Biochemist: The site on this Actinomycetes DUF1731 domain-containing protein mixes greasy side chains with charged ones and exposed backbone. How does a 74-residue minibinder cover the grease without stranding polar groups away from water?

The target: MAPSRRWSPLTKVGVGSRLGTGGQYWPWIALEDEVGAIVHLATADDVSGPVNLAGPEPAVAERITRRVAEDLHRPYLFRVPAFALRAVLKDAADEMLLSNQRMEPTKLLESGYAFRYTRAEDAVDAAF

The starting binder: ERLRAEFFAPPVFDKDKKVFIAPEGLLPSFSRERFERAMDRELDRLGITGDLREKISALLDQHYDFVKARAKSQ

Here is the predicted structure of the unmutated complex.
């Protein structure tokens, strides 16, 4: 991640911290599945309307941030309360980190797309 | 920024309109290089070439540009 080491919400709030309660759902998808799903949908004739491009197992934020800490060899020791995130990140705290979004890829699965990364932890590992 | 985007808030694709729709919340963002490598690997794996490859590549470029523009606005 060298050239784009400017802030990101996860980097700025400290890898190794639970953000808010950690129980908010974060939709996720591995890059290979994001690309593969679009290719699949571009060639599928039996799918219409909006399609969620999300991994198949909803995951709470704590699962994702804990796995990121593990992959970066950082202990997962602290919790950052919601008000602190809002003080630092303002609207981005609620829009990016604290939002509870349980997104399921129902149409994508029904269209027969076979996910390569079915668990959030596997998608996190693949990003490194 | 790029690390954040790889894990969060994927867009919704409207297949009928061939457009991407942003849900509320985080949107994925990737380096162009990682995205293009993933695109080429998938198209190669499926043996997609010719006019079809050009059409799908344009759709994937539209996806990347949508994600990039949305991330910039946040």
């Amino acid at each position: 991640m060298a050239p784009s080491r400017r802030w990101s919400p996860l980097t700025k709030v400290g890898v190794g911290s639970r953000l808010g309660t950690g129980g908010q759902y974060w939709p996720w998808i591995a890059l290979e599945d994001e690309v593969g799903a679009i290719v699949h949908l571009a060639t599928a004739d039996d799918v219409s309307g909006p399609v969620n491009l999300a991994g198949p197992e909803p995951a709470v934020a704590e699962r994702i941030t804990r796995r990121v800490a593990e992959d970066l060899h950082r202990p997962y020791l602290f919790r950052v309360p919601a008000f602190a995130l809002r003080a630092v990140l303002k609207d981005a705290a609620d829009e990016m980190l604290l939002s509870n979004q349980r997104m399921e890829p129902t149409k994508l699965l029904e269209s027969g797309y076979a996910f390569r990364y079915t668990r959030a932890e596997d998608a996190v590992d693949a990003a490194f | 920024e790029r690390l954040r985007a790889e894990f969060f808030a994927p867009p919704v694709f409207d297949k009928d309109k061939k457009v991407f729709i942003a849900p509320e919340g985080l949107l994925p963002s990737f380096s162009r290089e990682r995205f293009e490598r993933a695109m080429d690997r998938e198209l190669d794996r499926l043996g997609i070439t010719g006019d079809l490859r050009e059409k799908i590549s344009a759709l994937l470029d539209q996806h990347y540009d949508f994600v990039k523009a949305r991330a910039k606005s946040q």

Structural biologist: It starts with a strand paired to target Val51 and two helices against target Val35, Ile38 and Val39. All structures and binding effects here are computed, not measured, and may be mistaken.

Biochemist: Is the binder mutant Asp16→Phe, Arg45→Tyr, Leu59→Phe an upgrade?

Structural biologist: No, a predicted downgrade. Asp16 hydrogen-bonds to target Gly49's backbone, Arg45 sits near the like-charged target Arg116, and Leu59 packs against target Ile38. With three aromatics substituted, no reliable pose emerges, so the culprit is unclear.

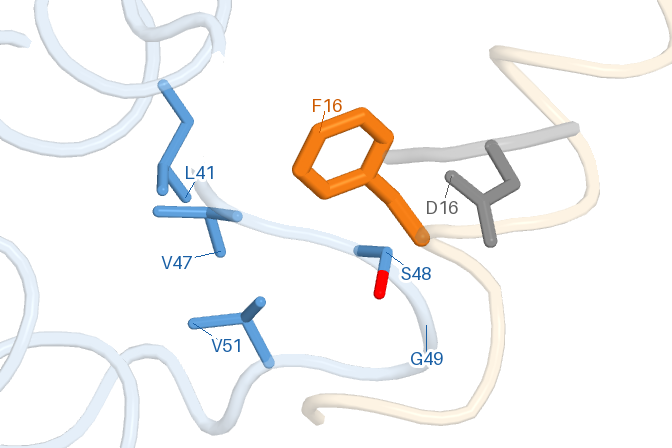
Asp16→Phe overlaid on the earlier pose near target Ser48 and Gly49, with the old side chain gray, the new orange and target residues blue. These views use one predicted model apiece and draw its polar contacts as dashes; the text follows the consensus of the predictions, so the two can differ.

Biochemist: Before I order Arg2→Pro with Phe7→His, does it hurt binding?

Structural biologist: No, it's predicted to help, and both carry forward. Loop position 2 has no lasting contact either way. His7 gives up phenylalanine's packing against target Val68 and Val124, but the binder shifts and its Phe8 reaches target Ile64. That repositioning may be the benefit.

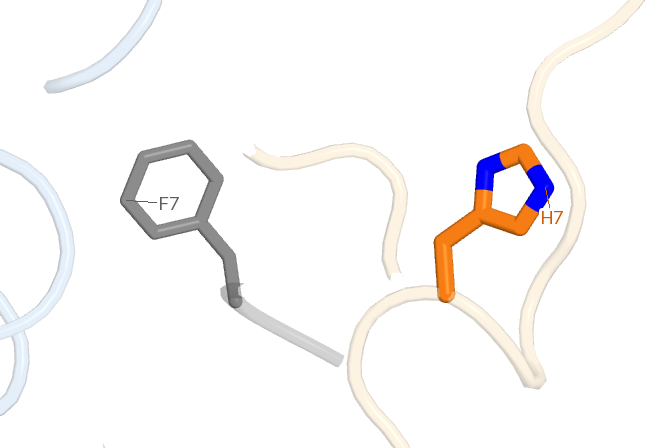
Phe7→His in the new pose, with no target residue close enough to draw.

Biochemist: Does Leu26→Lys, Pro28→Gln, Arg34→Leu weaken or strengthen the association?

Structural biologist: Weakens it, in the prediction. Loop positions 26 and 28 make little contact before or after. Arg34, in the first helix, lies against target Leu31 and hydrogen-bonds to target Ala126's backbone; leucine cannot make that bond and only grazes Leu31. The pose also moves, blurring the blame.

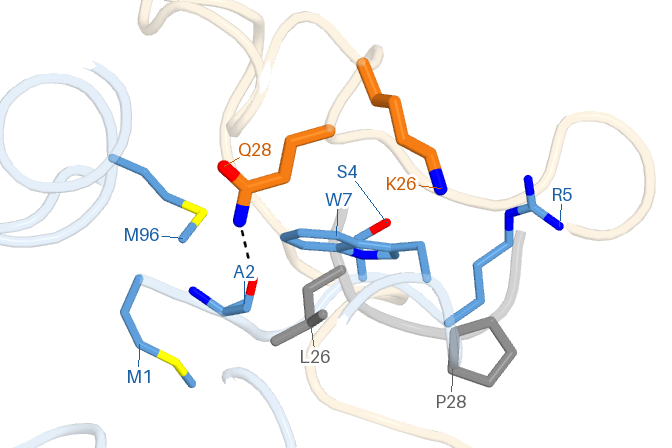
Leu26→Lys and Pro28→Gln, with target Arg5, Trp7 and Met96.

Biochemist: Would Glu6→Ile with Leu46→Gln improve on the best design so far?

Structural biologist: No, it's a modelled step down. Ile6 gains packing against target Trp28 and Ala123, while position 46 still just brushes target Val39. Binder Pro11 loses its backbone hydrogen bond to target Leu53, which may outweigh the new packing.

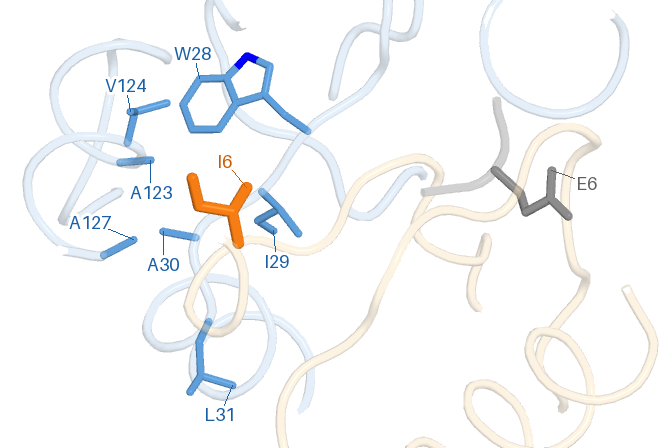
Glu6→Ile, with target Trp28, Ala123 and Val124.

Biochemist: Would binding suffer with Lys15→Phe and Arg34→Ile?

Structural biologist: Yes, it's expected to. Phe15 packs along the target loop around Val47 and gains a backbone bond to target Gly49, but lacks lysine's amine for the backbone of target Leu41 and Ala44. Ile34 loses arginine's bond to target Ala126. Either loss could matter.

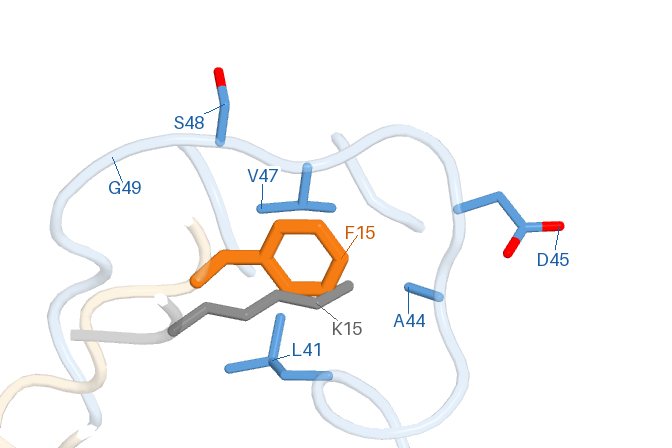
Lys15→Phe, with target Leu41, Ala44 and Val47.

Biochemist: Which way does Pro2→Asp with Leu60→Tyr move the association?

Structural biologist: Toward much weaker predicted binding. Position 2 stays out of contact. Leu60, in the second helix, nestles against target Val35 and Ile38, whereas tyrosine finds no stable contact and the binder shifts. I suspect the ring is too bulky, though it isn't tested alone.

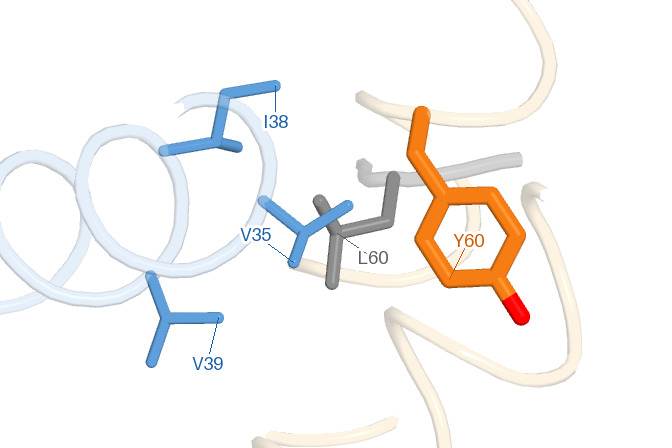
Leu60→Tyr, with target Val35, Ile38 and Val39.

Biochemist: Is Phe13→Pro with Phe20→Leu an upgrade?

Structural biologist: No, a predicted sideways move. Strand residue Phe13 packs against target Leu41 and Leu53 and pairs with target Val51's backbone. Proline, which has no amide hydrogen, ends up by target Gln101 and Met103, while Leu20 leaves target Ile38. The binder resettles, its Phe8 now covering Ile38, which may compensate.

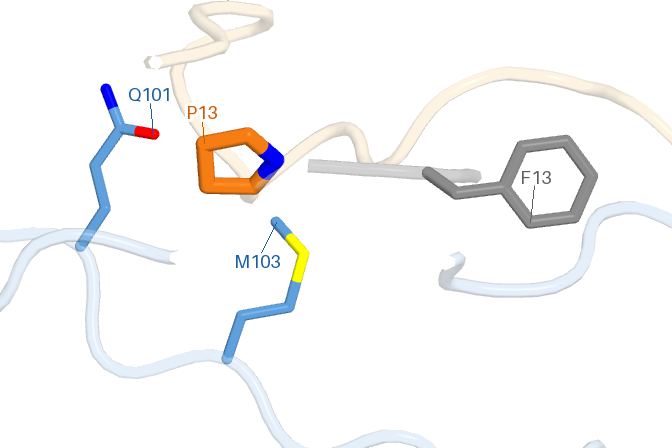
Phe13→Pro, with target Gln101 and Met103.

Biochemist: Before Pro11→Leu, Met39→Lys, Leu46→Gln goes on the order sheet, does it hurt?

Structural biologist: No, the prediction improves, and all three carry forward. Leu11 keeps the backbone bond to target Leu53 and adds one to target Glu34, plausibly through the amide hydrogen proline lacks. Position 39 still only skims target Val35. Gln46 now packs against target Val39 and His40 and bonds to the backbone of target Gly36 and His40. It didn't do that alongside Ile6, so the shifted pose probably matters.

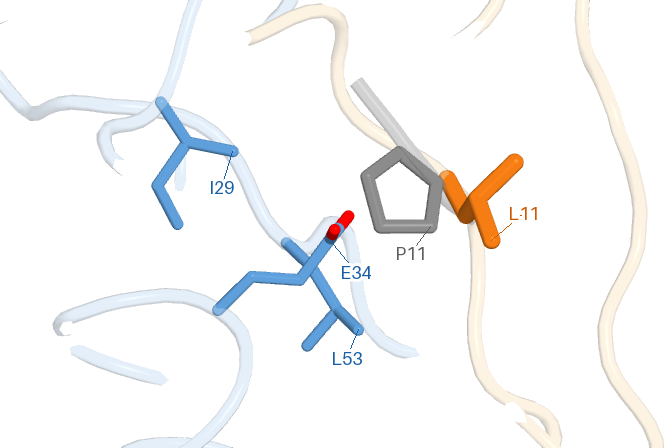
Pro11→Leu, with target Ile29, Glu34 and Leu53.

Biochemist: Does Phe13→Met, Glu24→His, Ile48→Asp weaken or strengthen the association?

Structural biologist: The model has it weakening sharply. Met13 still touches target Leu41 but loses target Leu53 and the pairing with target Val51. His24 drops a backbone bond to target Gln101. Asp48 abandons isoleucine's packing on target Val39, a poor neighbor for a carboxylate. The pose shifts, and all three may contribute.

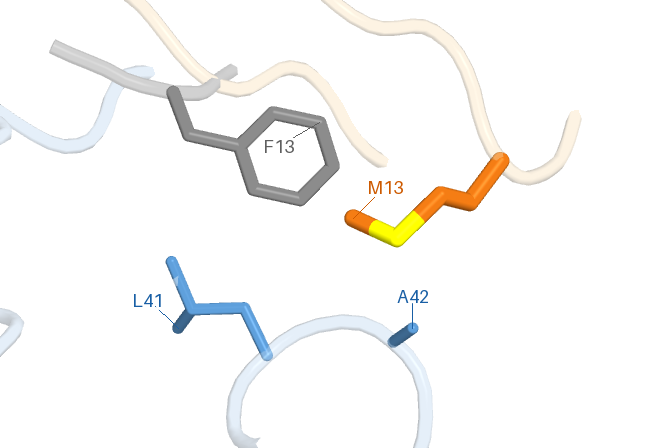
Phe13→Met, with target Leu41 and Ala42.

Biochemist: Does Glu1→Arg, Phe30→Gln, Glu42→Arg beat the best design so far?

Structural biologist: No, it's a computed downgrade. Position 1 stays free. Gln30 trades packing on target Leu31 for a hydrogen bond to target Glu34. Arg42 retains its helix packing but replaces the salt bridge to target Arg116 with a like charge. Repulsion or the lost aromatic could explain it.

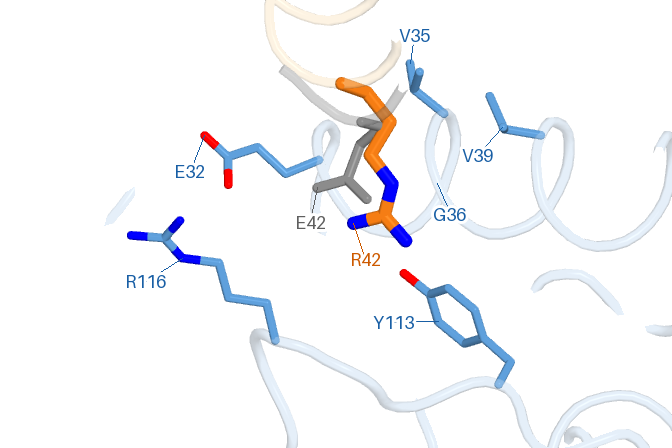
Glu42→Arg, with target Val35, Gly36 and Arg116.

Biochemist: Is there a binding penalty for Glu6→Ile with His63→Tyr?

Structural biologist: No, there's a predicted gain, and both are kept. Ile6 moves from glutamate's contact with target Ala127 to target Ala123 and Val124, a nonpolar patch. Tyr63, in the second helix, preserves histidine's contacts with target Glu34 and Ile38, hydrogen bond included, and also reaches target Leu31. Ile6 appeared in a losing mutant earlier, so its value may depend on context.

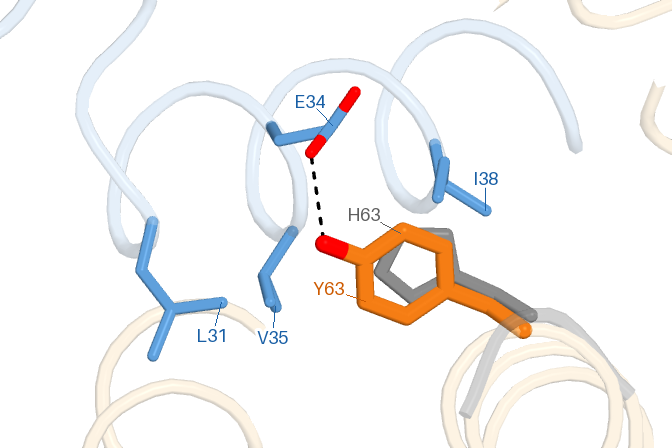
His63→Tyr, with target Leu31, Glu34 and Ile38.

Biochemist: Does Val12→Met with Ile48→Met loosen or tighten the complex?

Structural biologist: Neither, as modelled. Met12 extends the strand's packing from target Pro50 to Val51 and Asn52, and Met48 covers target Val39 as isoleucine does. Binder Lys15 and Asp16 lose their bonds to target Gly49, perhaps cancelling any gain.

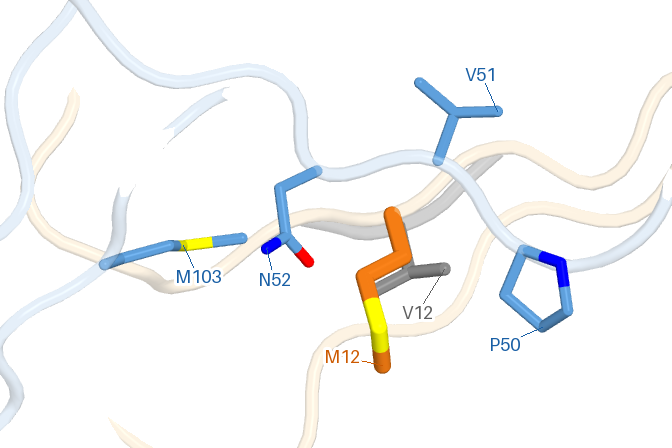
Val12→Met, with target Pro50, Val51 and Asn52.

Biochemist: Is Leu11→Asn with Arg45→Met a step up?

Structural biologist: No, it's predicted to stay level. Asn11 swaps packing on target Glu34 for hydrogen bonds and keeps the backbone link to target Leu53. Met45 packs against target Arg116, removing a like-charge pairing. The contacts don't explain why that earns nothing.

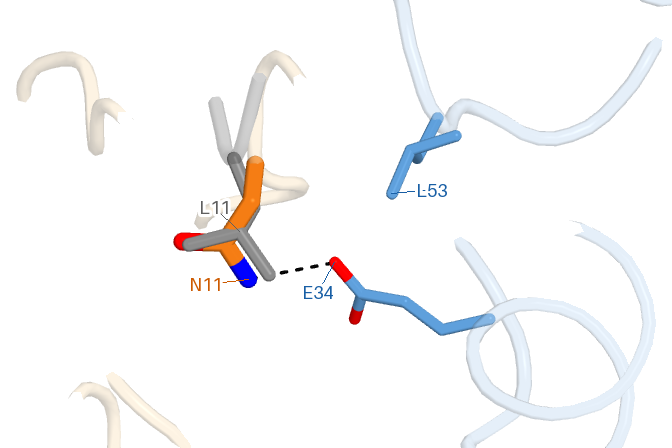
Leu11→Asn, with target Glu34 and Leu53.

Biochemist: If I order Glu1→Asp with Lys15→Glu, does binding suffer?

Structural biologist: No, it's essentially neutral in the prediction. Asp1 keeps a hydrogen bond to target Ser8 and adds target Thr11. Glu15 loses lysine's bonds to target Leu41, Ala44 and Gly49, touching only target Ala42. Those bonds seem dispensable here, or gains elsewhere offset them.

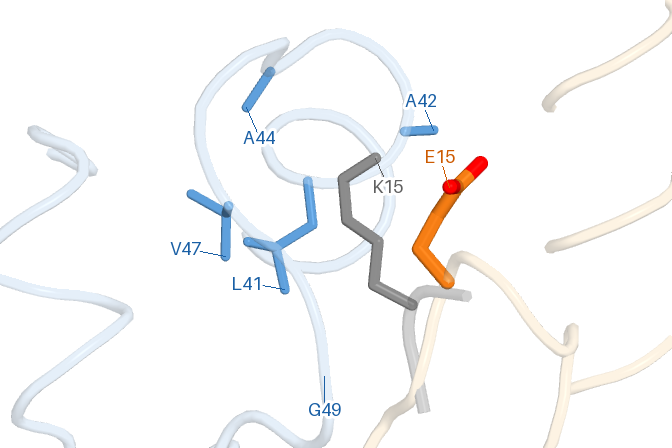
Lys15→Glu, with target Leu41, Ala42 and Ala44.

Biochemist: Does Leu26→Lys, Arg34→Tyr, Glu42→Asn weaken or strengthen the association?

Structural biologist: It's expected to do neither. Lys26 exchanges packing on target Met96 for a backbone bond to target Glu95. Tyr34 loses the salt bridge to target Glu32, and Asn42 loses the one to target Arg116. In the shifted pose Asn42 hydrogen-bonds to that Glu32, possibly standing in for arginine.

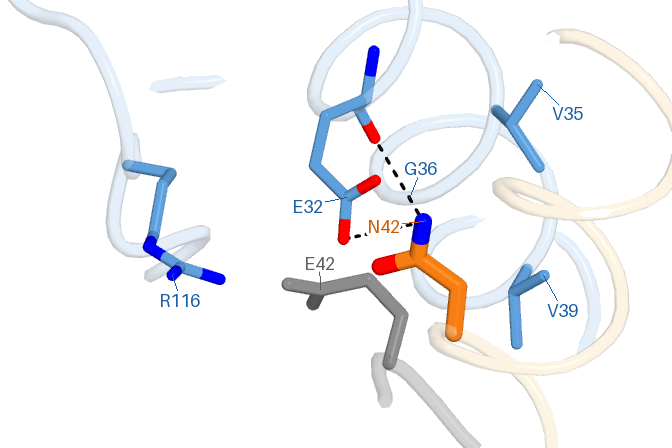
Glu42→Asn, with target Glu32, Val35 and Arg116.

Biochemist: Is Val12→Phe, Asp14→Met, Gln46→Ser an upgrade?

Structural biologist: No, a predicted downgrade. On the strand, Phe12 loses valine's contact with target Pro50, and Met14 loses aspartate's faint touch nearby. Ser46 seems too short for glutamine's bonds to target Gly36 and His40, and hardly reaches target Val39. The pose moves as both regions loosen.

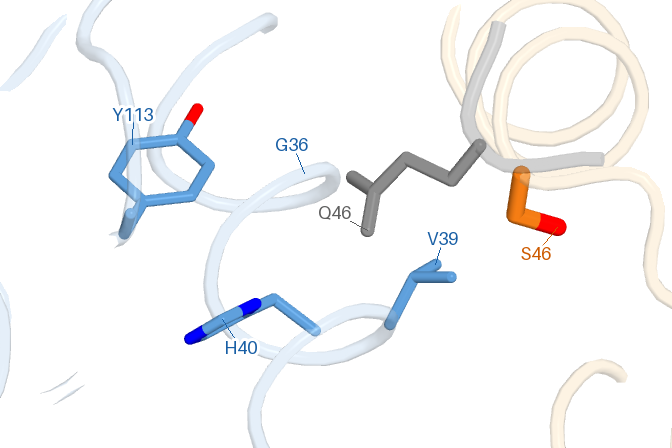
Gln46→Ser, with target Gly36, Val39 and His40.

Biochemist: Would Arg4→Gln, Ile6→Gly, Leu43→Phe cost any binding?

Structural biologist: No, the computed result hardly changes. Position 4 loses a glancing contact with target Leu10, Gly6 gives up target Ala123 and Val124, and Phe43 takes over leucine's place on target Val39. Ile6's packing appears replaceable, perhaps by binder Arg45's new bonds to target Tyr113 and Ala114.

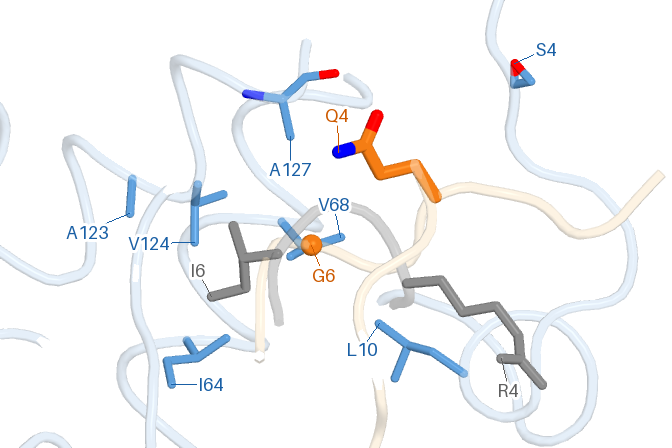
Ile6→Gly and Arg4→Gln, with target Leu10, Ala123 and Val124.

Biochemist: Is the association weaker or stronger with His7→Tyr and Gln46→Ile?

Structural biologist: Neither, by prediction. His7, by now bonded to target Ile29 and Glu34, gives way to a tyrosine lying against target Trp26. Ile46 forfeits glutamine's hydrogen bonds but, unlike serine, still packs on target Val39. Nonpolar contact may make up the difference.

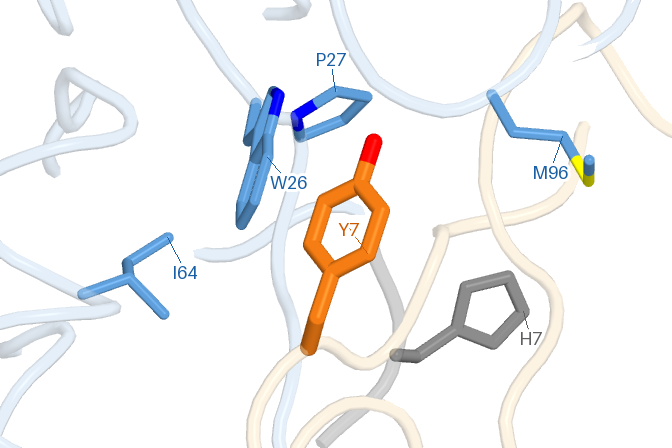
His7→Tyr, with target Trp26, Pro27 and Ile64.

Biochemist: Is Arg4→Leu, Ile6→Thr, Glu42→Ala better than the best design so far?

Structural biologist: No, it's a modelled tie. Position 4 stays marginal, and Thr6 leaves target Ala123 and Val124 to graze Ala127. Ala42 keeps contact with target Val35 without the bridge to target Arg116. Since the asparagine mutant also holds level, that bridge looks optional.

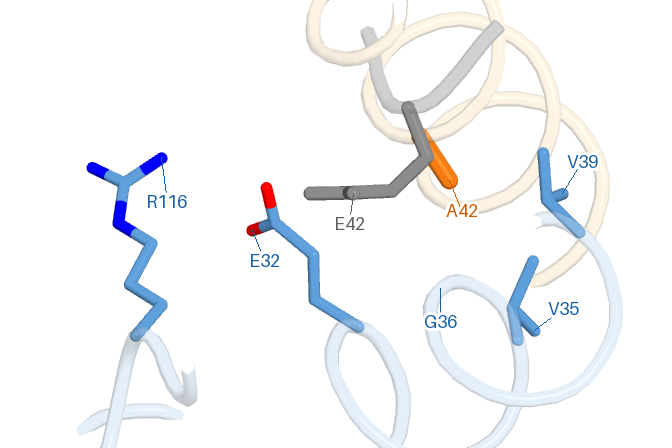
Glu42→Ala, with target Val35, Gly36 and Arg116.

Biochemist: Which design comes out best overall?

Structural biologist: The one carrying Arg2→Pro, Glu6→Ile, Phe7→His, Pro11→Leu, Met39→Lys, Leu46→Gln and His63→Tyr. Its predicted binding is far better than the start's, with a confidently modelled interface.

Its sequence: EPLRAIHFAPLVFDKDKKVFIAPEGLLPSFSRERFERAKDRELDRQGITGDLREKISALLDQYYDFVKARAKSQ

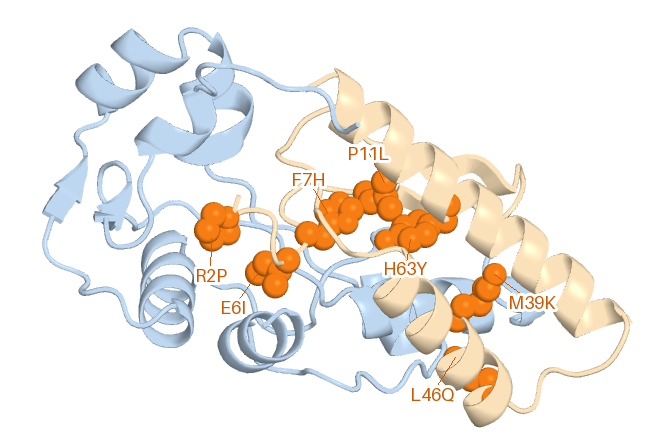
The final complex, target pale blue and binder pale orange, with side chains that differ from the start as orange spheres.

Biochemist: So what does this target want from a binder?

Structural biologist: The predictions favor nonpolar cover for target Leu31, Val35, Ile38 and Val39, supplied by binder Phe30, Phe35, Leu43, Ile48, Ile56, Leu59 and Leu60. Binder Tyr63 suits the border, packing while hydrogen-bonding to target Glu34. They also favor backbone pairing from binder positions 11 and 13 to target Leu53 and Val51, with leucine or asparagine at 11 and phenylalanine at 13, although the Pro13 mutant finds an equally rated pose. Binder position 46 seems to need enough bulk to pack on target Val39, as glutamine or isoleucine can, while positions 4 and 6 are tolerant.

In the binder, they argue most against tyrosine at 60 and aspartate at 48 combined with methionine at 13, and also against arginine at 42, leucine or isoleucine at 34, and phenylalanine at 12 combined with serine at 46. Every substitution comes with companions, so each preference is an inference.